Side-chain recognition in a minibinder for ribosomal protein uS8

The target was small ribosomal subunit protein uS8.

Target sequence: MVIIMSVKSNLFSTLQNASQKSKLYVYVDASKYAYRFLKLLATQGIIKGFSREDLQYKVDLKKILISIKMHSRPGKQVYTKSKHIPVCKNGLGFYVLSTKDGLYTDNQARSLNLGGELVCMISIA

Starting minibinder: SKEIKLRMFRFMLRYLKGDKKAREKALKLANNEDLDFDDKVDELEEIIKESGLSKKDRQKAYTQIDKFIDEYDEEKAAQAKAQQ

In silico complex, binder last:
Amino acid sequence: MVIIMSVKSNLFSTLQNASQKSKLYVYVDASKYAYRFLKLLATQGIIKGFSREDLQYKVDLKKILISIKMHSRPGKQVYTKSKHIPVCKNGLGFYVLSTKDGLYTDNQARSLNLGGELVCMISIA
Amino acid sequence: SKEIKLRMFRFMLRYLKGDKKAREKALKLANNEDLDFDDKVDELEEIIKESGLSKKDRQKAYTQIDKFIDEYDEEKAAQAKAQQ
Repeated sequence: MVIIMSVKSNLFSTLQNASQKSKLYVYVDASKYAYRFLKLLATQGIIKGFSREDLQYKVDLKKILISIKMHSRPGKQVYTKSKHIPVCKNGLGFYVLSTKDGLYTDNQARSLNLGGELVCMISIA
Repeated sequence: SKEIKLRMFRFMLRYLKGDKKAREKALKLANNEDLDFDDKVDELEEIIKESGLSKKDRQKAYTQIDKFIDEYDEEKAAQAKAQQ
């Protein structure tokens, strides 16, 4: 459990720090979770893309500022049913949920009637 | 879901054909009914990491696993939508 949250925290901070420093790309450790998260970011247009390089992913960043706010963590896990998924007040932001069927945005999870763990909120500027 | 797991292991055995130990581990893993898809992916990546594959072949194998993760996730999403 603690190791899993450490991996998530490192992934989020690495992406956010690289974005804040206006880097063109950044490396993150490869994992199923990282793949699904990066795929979600790419599908939502937050990153240009990413590719596997042995034990890491090279993430190609856009010239936009990425902010990731953790909501669920060990000892303070936050779960929600599909009907109670919060609405992100930031028009350029969205929540990411971890469901039994994978990682989804708030809108995707609502559309699929899936609840789950409210992992983070992603904002761009 | 079971078909995606079987196809994944069939593809991986092709990548591992020159490494009998890794192939034996992959076959045992494929037949392990106590592990779900995500657990099998984790163990399979470890088998590839410790195999005798070149870096280039490992990268190809890892990329193919990522595609199977996509297929699995798309199947789960389709199942969820069908239950609306």

All structures and binding outcomes described here were predicted by computation, and none was measured.

The first round combined Ala80Gly and Gln84Tyr near the binder's C-terminus. Ala80, in the fourth helix, had rested on target Leu114, and the terminal Gln84 had formed a hydrogen bond with the backbone of target Ser111. The pair was likely a setback for predicted binding. The variant could not be placed confidently on the target. Glycine removes a methyl group and loosens a helix, while tyrosine replaces a flexible amide with a bulky ring, so either could have been responsible. The starting design remained the template, the best design so far and the basis for further mutations.

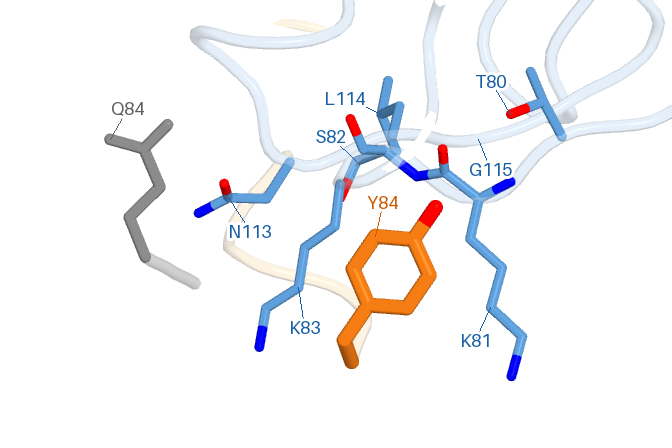
Gln84Tyr, laid onto the earlier design's pose near target Asn113, Leu114 and Gly115, with the old side chain in gray, the new one in orange and target residues in blue. The close-ups each come from a single predicted structure, whose polar contacts are dashed; some don't hold up in repeat predictions, and the text doesn't count them.

Round two introduced Asp73Asn and Ala77Phe into the fourth helix. Asp73 had packed against target Arg36 and formed a salt bridge with it, whereas Ala77 had only grazed target Tyr104 and Leu112. With these mutations, predicted binding suffered greatly. No reliable arrangement of the complex emerged. Loss of the charge facing Arg36 and crowding by the new ring were both plausible causes.

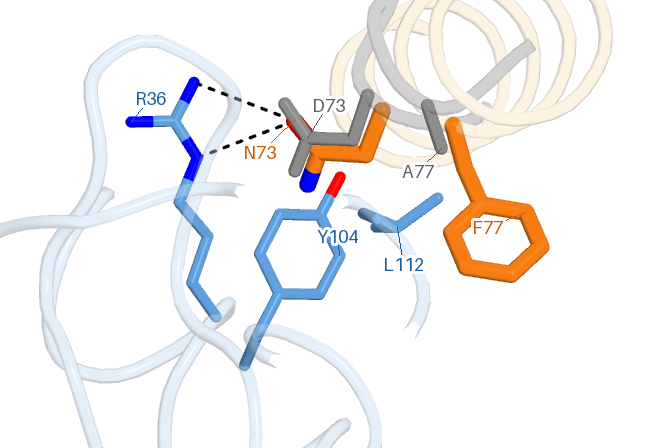
Asp73Asn and Ala77Phe with target Arg36, Tyr104 and Leu112.

Round three tested Asp66Val. In the middle of the same helix, Asp66 had lain against target Tyr35 and Tyr57 and made a hydrogen bond to the latter. For the binder carrying valine, the modelled association was disfavored relative to the template. Valine still touched Tyr35 but no longer reached Tyr57. Elsewhere, binder Gln59 settled against target Arg52, and binder Val41 drew away from target Lys32. The position appeared to need a polar group that could engage the tyrosine hydroxyl, which a hydrocarbon cannot supply.

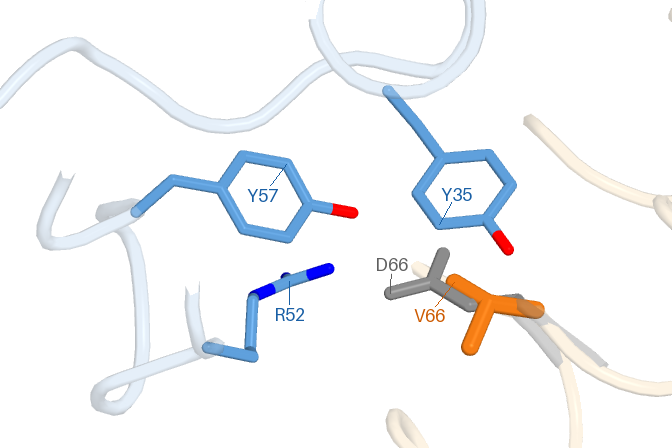
Asp66Val with target Tyr35, Arg52 and Tyr57.

Round four made the mutation Tyr62Phe, also in the fourth helix, where the tyrosine had packed against target Arg52, Asp54 and Leu55. It was predicted to improve binding. Phenylalanine kept the same neighbors, so the contacts alone did not explain the gain. Perhaps the ring did the useful work, while the hydroxyl had been partly shielded from water without a partner to compensate. This variant became the template.

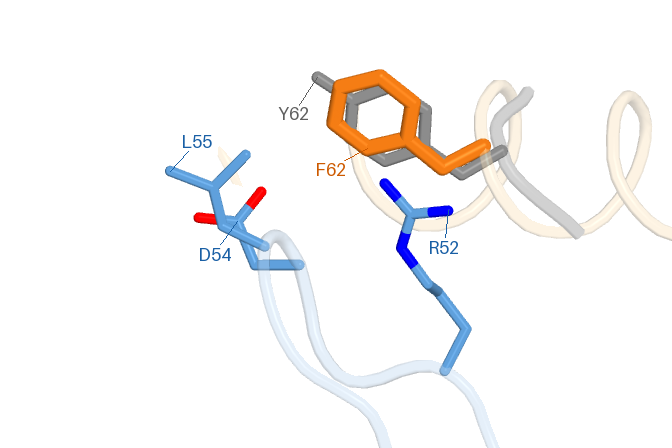
Tyr62Phe with target Arg52, Asp54 and Leu55.

Round five paired Arg58Leu with Asp73Asn. Both original residues had formed salt bridges from the fourth helix, Arg58 to target Asp54 and Asp73 to target Arg36. In the prediction, the change seemed to hurt badly. The binder's position on the target became uncertain. Neutralizing both ion pairs probably removed important anchors, although their separate contributions could not be read from this variant.

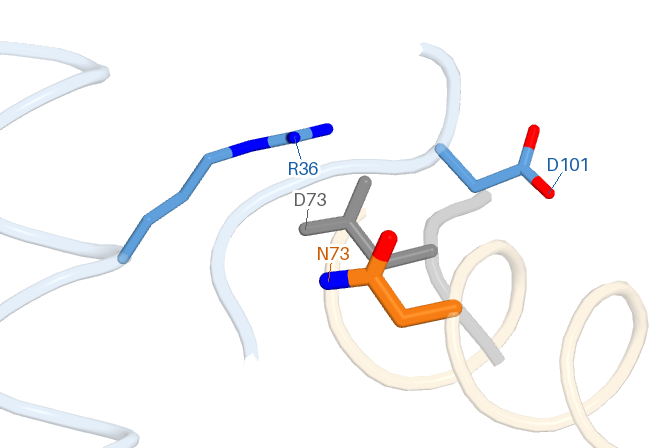
Asp73Asn, one of the paired mutations, with target Arg36 and Asp101.

Round six tried Arg58Lys alone, keeping a positive charge on the residue that had paired with target Asp54. The variant's computed binding fell far below the template's. It yielded no dependable model of the complex. Charge was apparently insufficient here: arginine reaches farther than lysine, and its flat guanidinium group can engage both oxygens of a carboxylate at once.

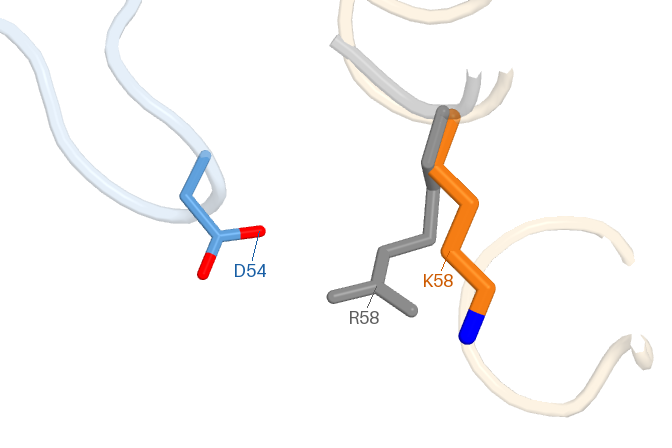
Arg58Lys with target Asp54.

Round seven placed Lys49Trp in the third helix, where the lysine had only brushed target Leu55. The mutation was likely a large setback for predicted binding. Tryptophan packed against target Asp54 and Leu55, while binder Lys55 lost its contact with Asp54. The indole may have intruded on a loop already engaged by the binder's Arg58 and Phe62, so that added contact came at the expense of the existing fit.

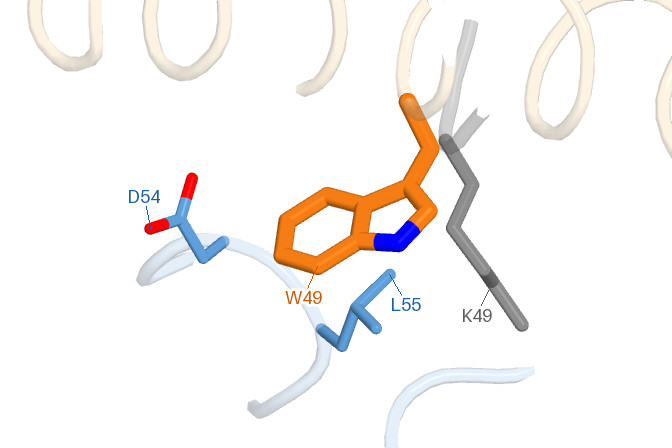
Lys49Trp with target Asp54 and Leu55.

Round eight introduced Val41Glu, at a third-helix position that had packed against target Lys32. Modelled binding was essentially unaffected. Glutamate formed a salt bridge with Lys32, but binder Asp42 ceased to pack against that lysine. The binder also gained backbone hydrogen bonds, between its Asp38 and target Lys32 and between its Asp66 and target Tyr35, and its Lys49 met target Leu55. With Asp42 already supplying a countercharge, another acid may simply have traded packing for polar contact. The template kept valine.

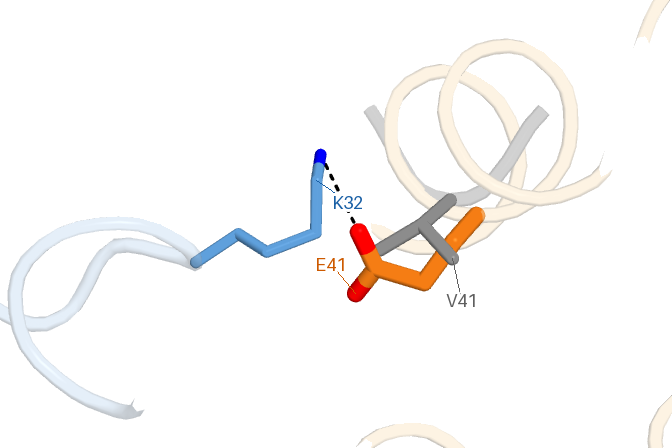
Val41Glu with target Lys32.

Round nine combined Phe62His and Asp70Trp. Phe62 had lain against target Arg52, Asp54 and Leu55. Asp70, two turns along the helix, had packed on and hydrogen-bonded to target Tyr35 and formed a salt bridge with target Lys39. For this binder, the predicted association was strongly disfavored relative to the template. No convincing bound position was found. The smaller, more polar ring at 62 or the replacement of a well-partnered acid by a large indole could each have caused the decline.

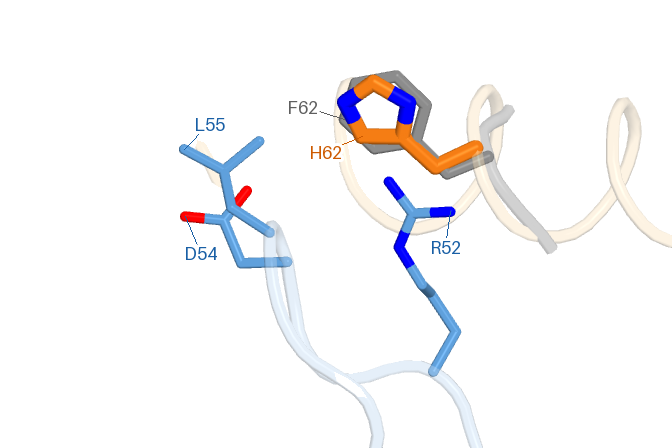
Phe62His, one of the paired mutations, with target Arg52, Asp54 and Leu55.

Round ten brought together Gln59Tyr and Phe62Glu. Gln59, in the fourth helix, had made a hydrogen bond to the backbone of target Arg52, one turn from where Phe62 covered Arg52, Asp54 and Leu55. The pair was computed to impair binding severely. The model left the binder's placement unresolved. Glutamate would have removed the aromatic surface and brought negative charge near Asp54, and tyrosine might have been too large to approach the backbone as glutamine had.

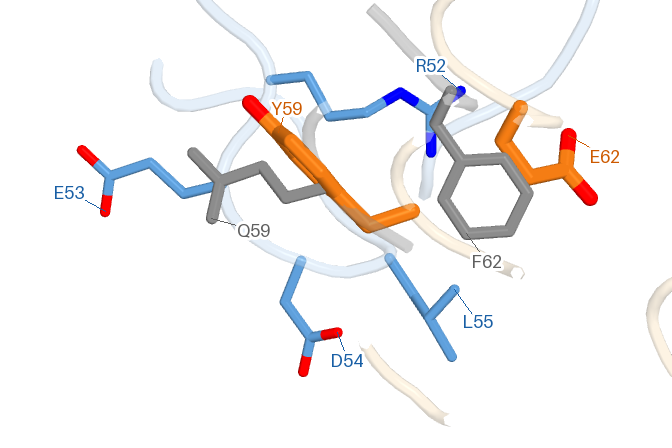
Gln59Tyr and Phe62Glu with target residues Arg52 through Leu55.

Round eleven joined Glu45Tyr to Phe62Tyr. Glu45, in the third helix, had formed a salt bridge with target Arg52, against which Phe62 also packed. The change seemed to hurt predicted binding a great deal. The complex could not be modelled with confidence. Restoring the hydroxyl at 62 undid an earlier gain, but the starting design had accommodated that tyrosine, so the size of the loss might have reflected the combination. It did not establish what Tyr45 would do alone.

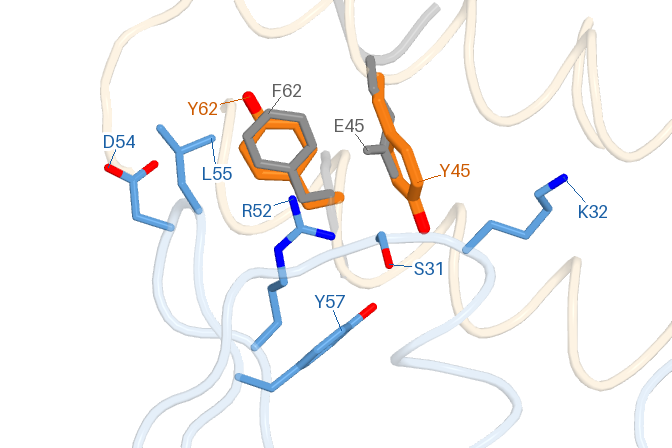
Glu45Tyr and Phe62Tyr with target Lys32, Arg52, Asp54 and Leu55.

Round twelve tested Gln59Asn, shortening by one methylene the side chain that had bonded to the backbone of target Arg52. The variant's modelled binding outperformed the template's. Asparagine formed a hydrogen bond to the backbone of target Asp54, and binder Lys49 came to rest on target Leu55. The shorter amide may have suited the distance to this loop better, with less flexibility to surrender on binding. Asn59 joined Phe62 in the new template.

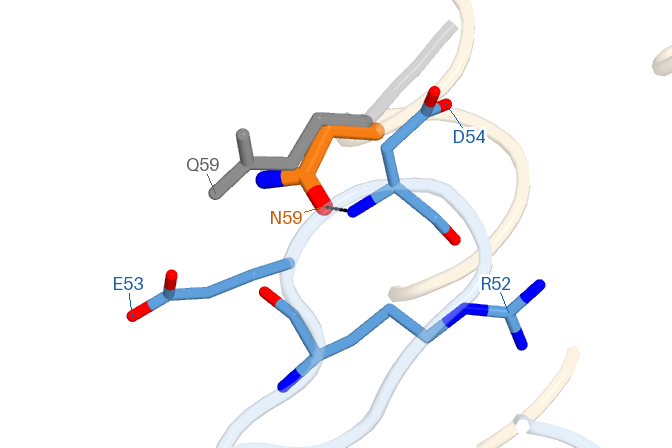
Gln59Asn with target Arg52, Glu53 and Asp54.

Round thirteen made the mutation Lys55Glu, early in the binder's fourth helix, where the lysine had packed against target Asp54. It was likely a setback for computed binding. Glutamate kept the contact but set its negative charge close to that of the aspartate, making repulsion the simplest explanation.

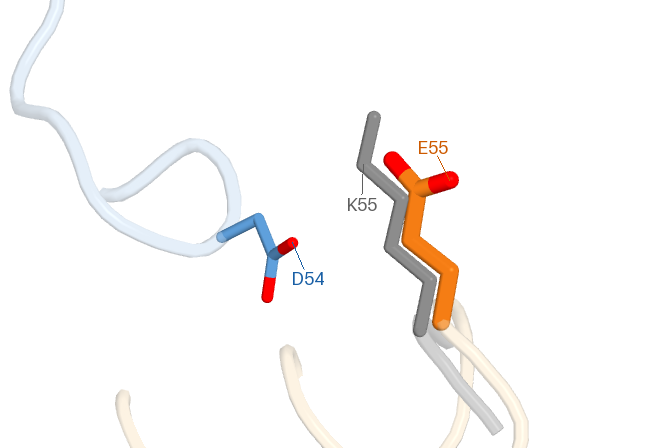
Lys55Glu with target Asp54.

Round fourteen combined Arg58Gln and Asp66Ile. Arg58 had paired with target Asp54. Asp66, besides packing on target Tyr35 and Tyr57 and hydrogen-bonding to Tyr57, had by this stage acquired a salt bridge to target Arg52. Predicted binding suffered heavily. No trustworthy bound structure resulted. Both positions had already responded poorly to single substitutions, so both mutations may have contributed.

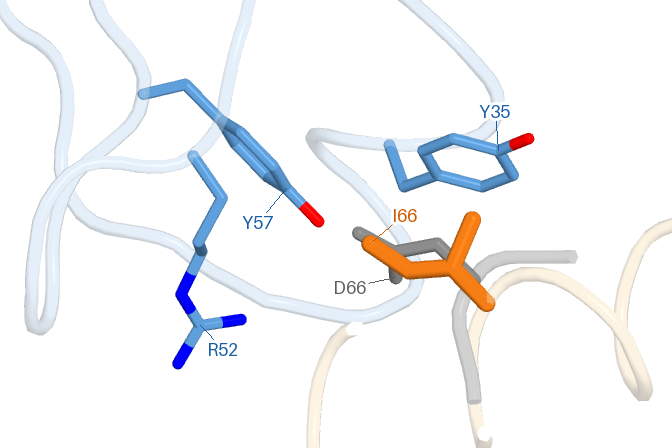
Asp66Ile, one of the paired mutations, with target Tyr35, Arg52 and Tyr57.

Round fifteen paired Glu45Tyr with Ile65Val. Glu45 had formed a salt bridge with target Arg52, while Ile65, in the fourth helix, had made no persistent contact with the target. For the binder carrying both, the modelled association was favored over the template. Tyr45 packed against target Lys32, Val65 stayed out of steady contact, and binder Asn59 gained packing against Arg52. The ring may have found a useful surface along the lysine's hydrocarbon chain while Asp66 supplied a countercharge for Arg52. Because Glu45Tyr had also appeared in the poor variant of round eleven, its effect seemed to depend on its surroundings, and an indirect contribution from the smaller Val65 remained possible. Both mutations entered the template.

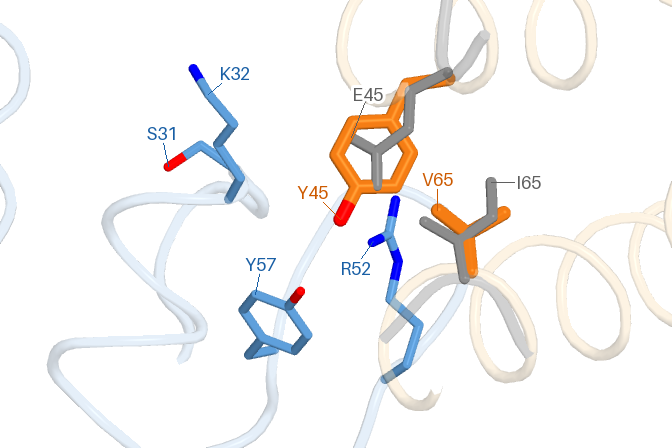
Glu45Tyr and Ile65Val with target Ser31, Lys32, Arg52 and Tyr57.

Round sixteen tried Ile69Met, at a fourth-helix position nestled against target Lys32, Tyr35 and Arg36. The mutation was predicted to impair binding greatly. Methionine touched the same residues, leaving the loss unexplained by contacts alone. The compact, branched isoleucine may have filled the space more snugly than a long, flexible chain could.

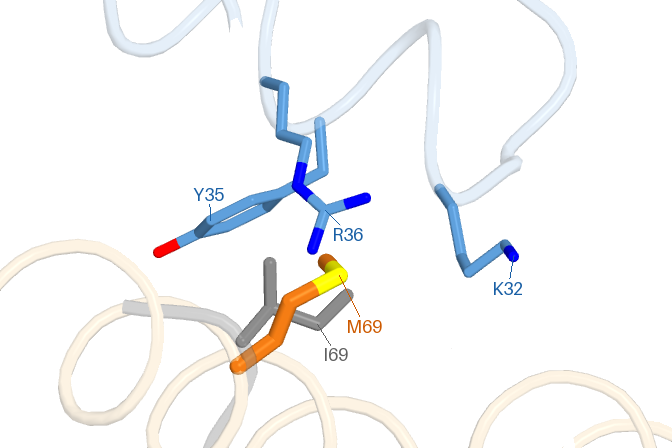
Ile69Met with target Lys32, Tyr35 and Arg36.

Round seventeen introduced Arg58Ala at the residue that had formed the salt bridge to target Asp54. The change seemed to hurt computed binding severely. Alanine made no lasting contact with the target, and binder Phe62 also lost touch with Asp54. Together with the lysine result, this suggested that arginine both paired with the aspartate and helped hold it against the neighboring ring.

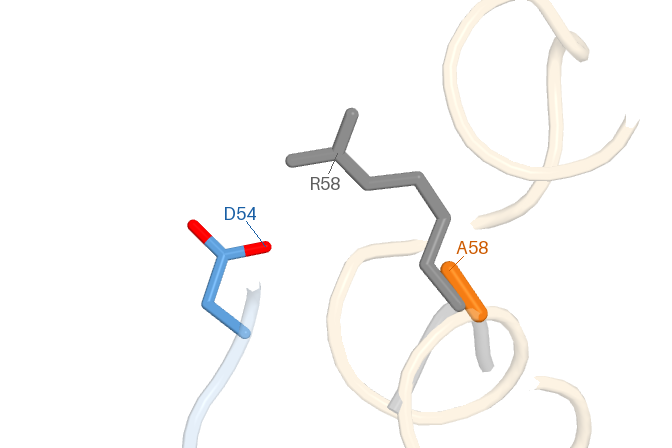
Arg58Ala with target Asp54.

The best design overall was the template from round fifteen, carrying Glu45Tyr, Gln59Asn, Tyr62Phe and Ile65Val. Its interface was modelled with confidence, and its predicted binding was far better than that of the starting design.

Final minibinder: SKEIKLRMFRFMLRYLKGDKKAREKALKLANNEDLDFDDKVDELYEIIKESGLSKKDRNKAFTQVDKFIDEYDEEKAAQAKAQQ

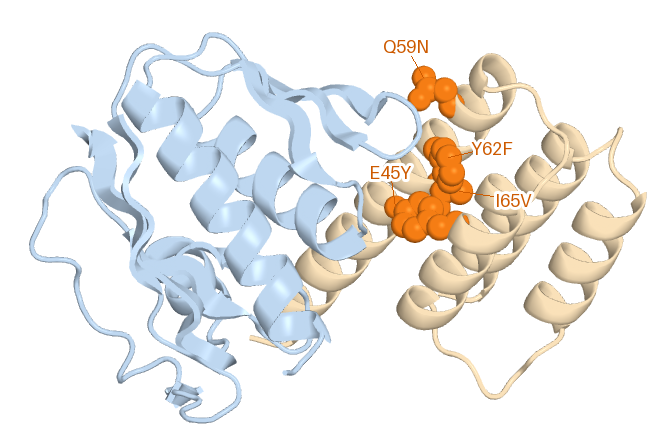
The final complex, with the target in pale blue, the binder in pale orange and the side chains that differ from the start as orange spheres.

The predictions favored a binder that met the target's surface from Arg52 to Tyr57 with closely fitted side chains, mostly from the fourth helix. These were arginine at 58 for Asp54, a short amide at 59 for the backbone, phenylalanine at 62 against Arg52, Asp54 and Leu55, and aspartate at 66 for Tyr57 and Arg52. Against the target helix bearing Lys32, Tyr35, Arg36 and Lys39, they favored isoleucine at 69 amid the binder's acidic Asp38, Asp42, Asp70 and Asp73, although none of those acids was tested alone. Lys32 accepted either valine or glutamate at 41, and tyrosine at 45 was favored in the company of Phe62 and Val65. The binder's far end added Lys76 against target Asp101, and Lys81 and Gln84 against target Leu112, with their individual worth undetermined.

The predictions argued against replacing Arg58, even with lysine, and against an acid at 55, tryptophan at 49, valine at 66 or methionine at 69. They also disfavored every variant with a more polar residue in place of Phe62. On this target, preserving a side chain's charge or hydrophobic character was not always enough, and modelled binding appeared to depend just as much on its length and shape.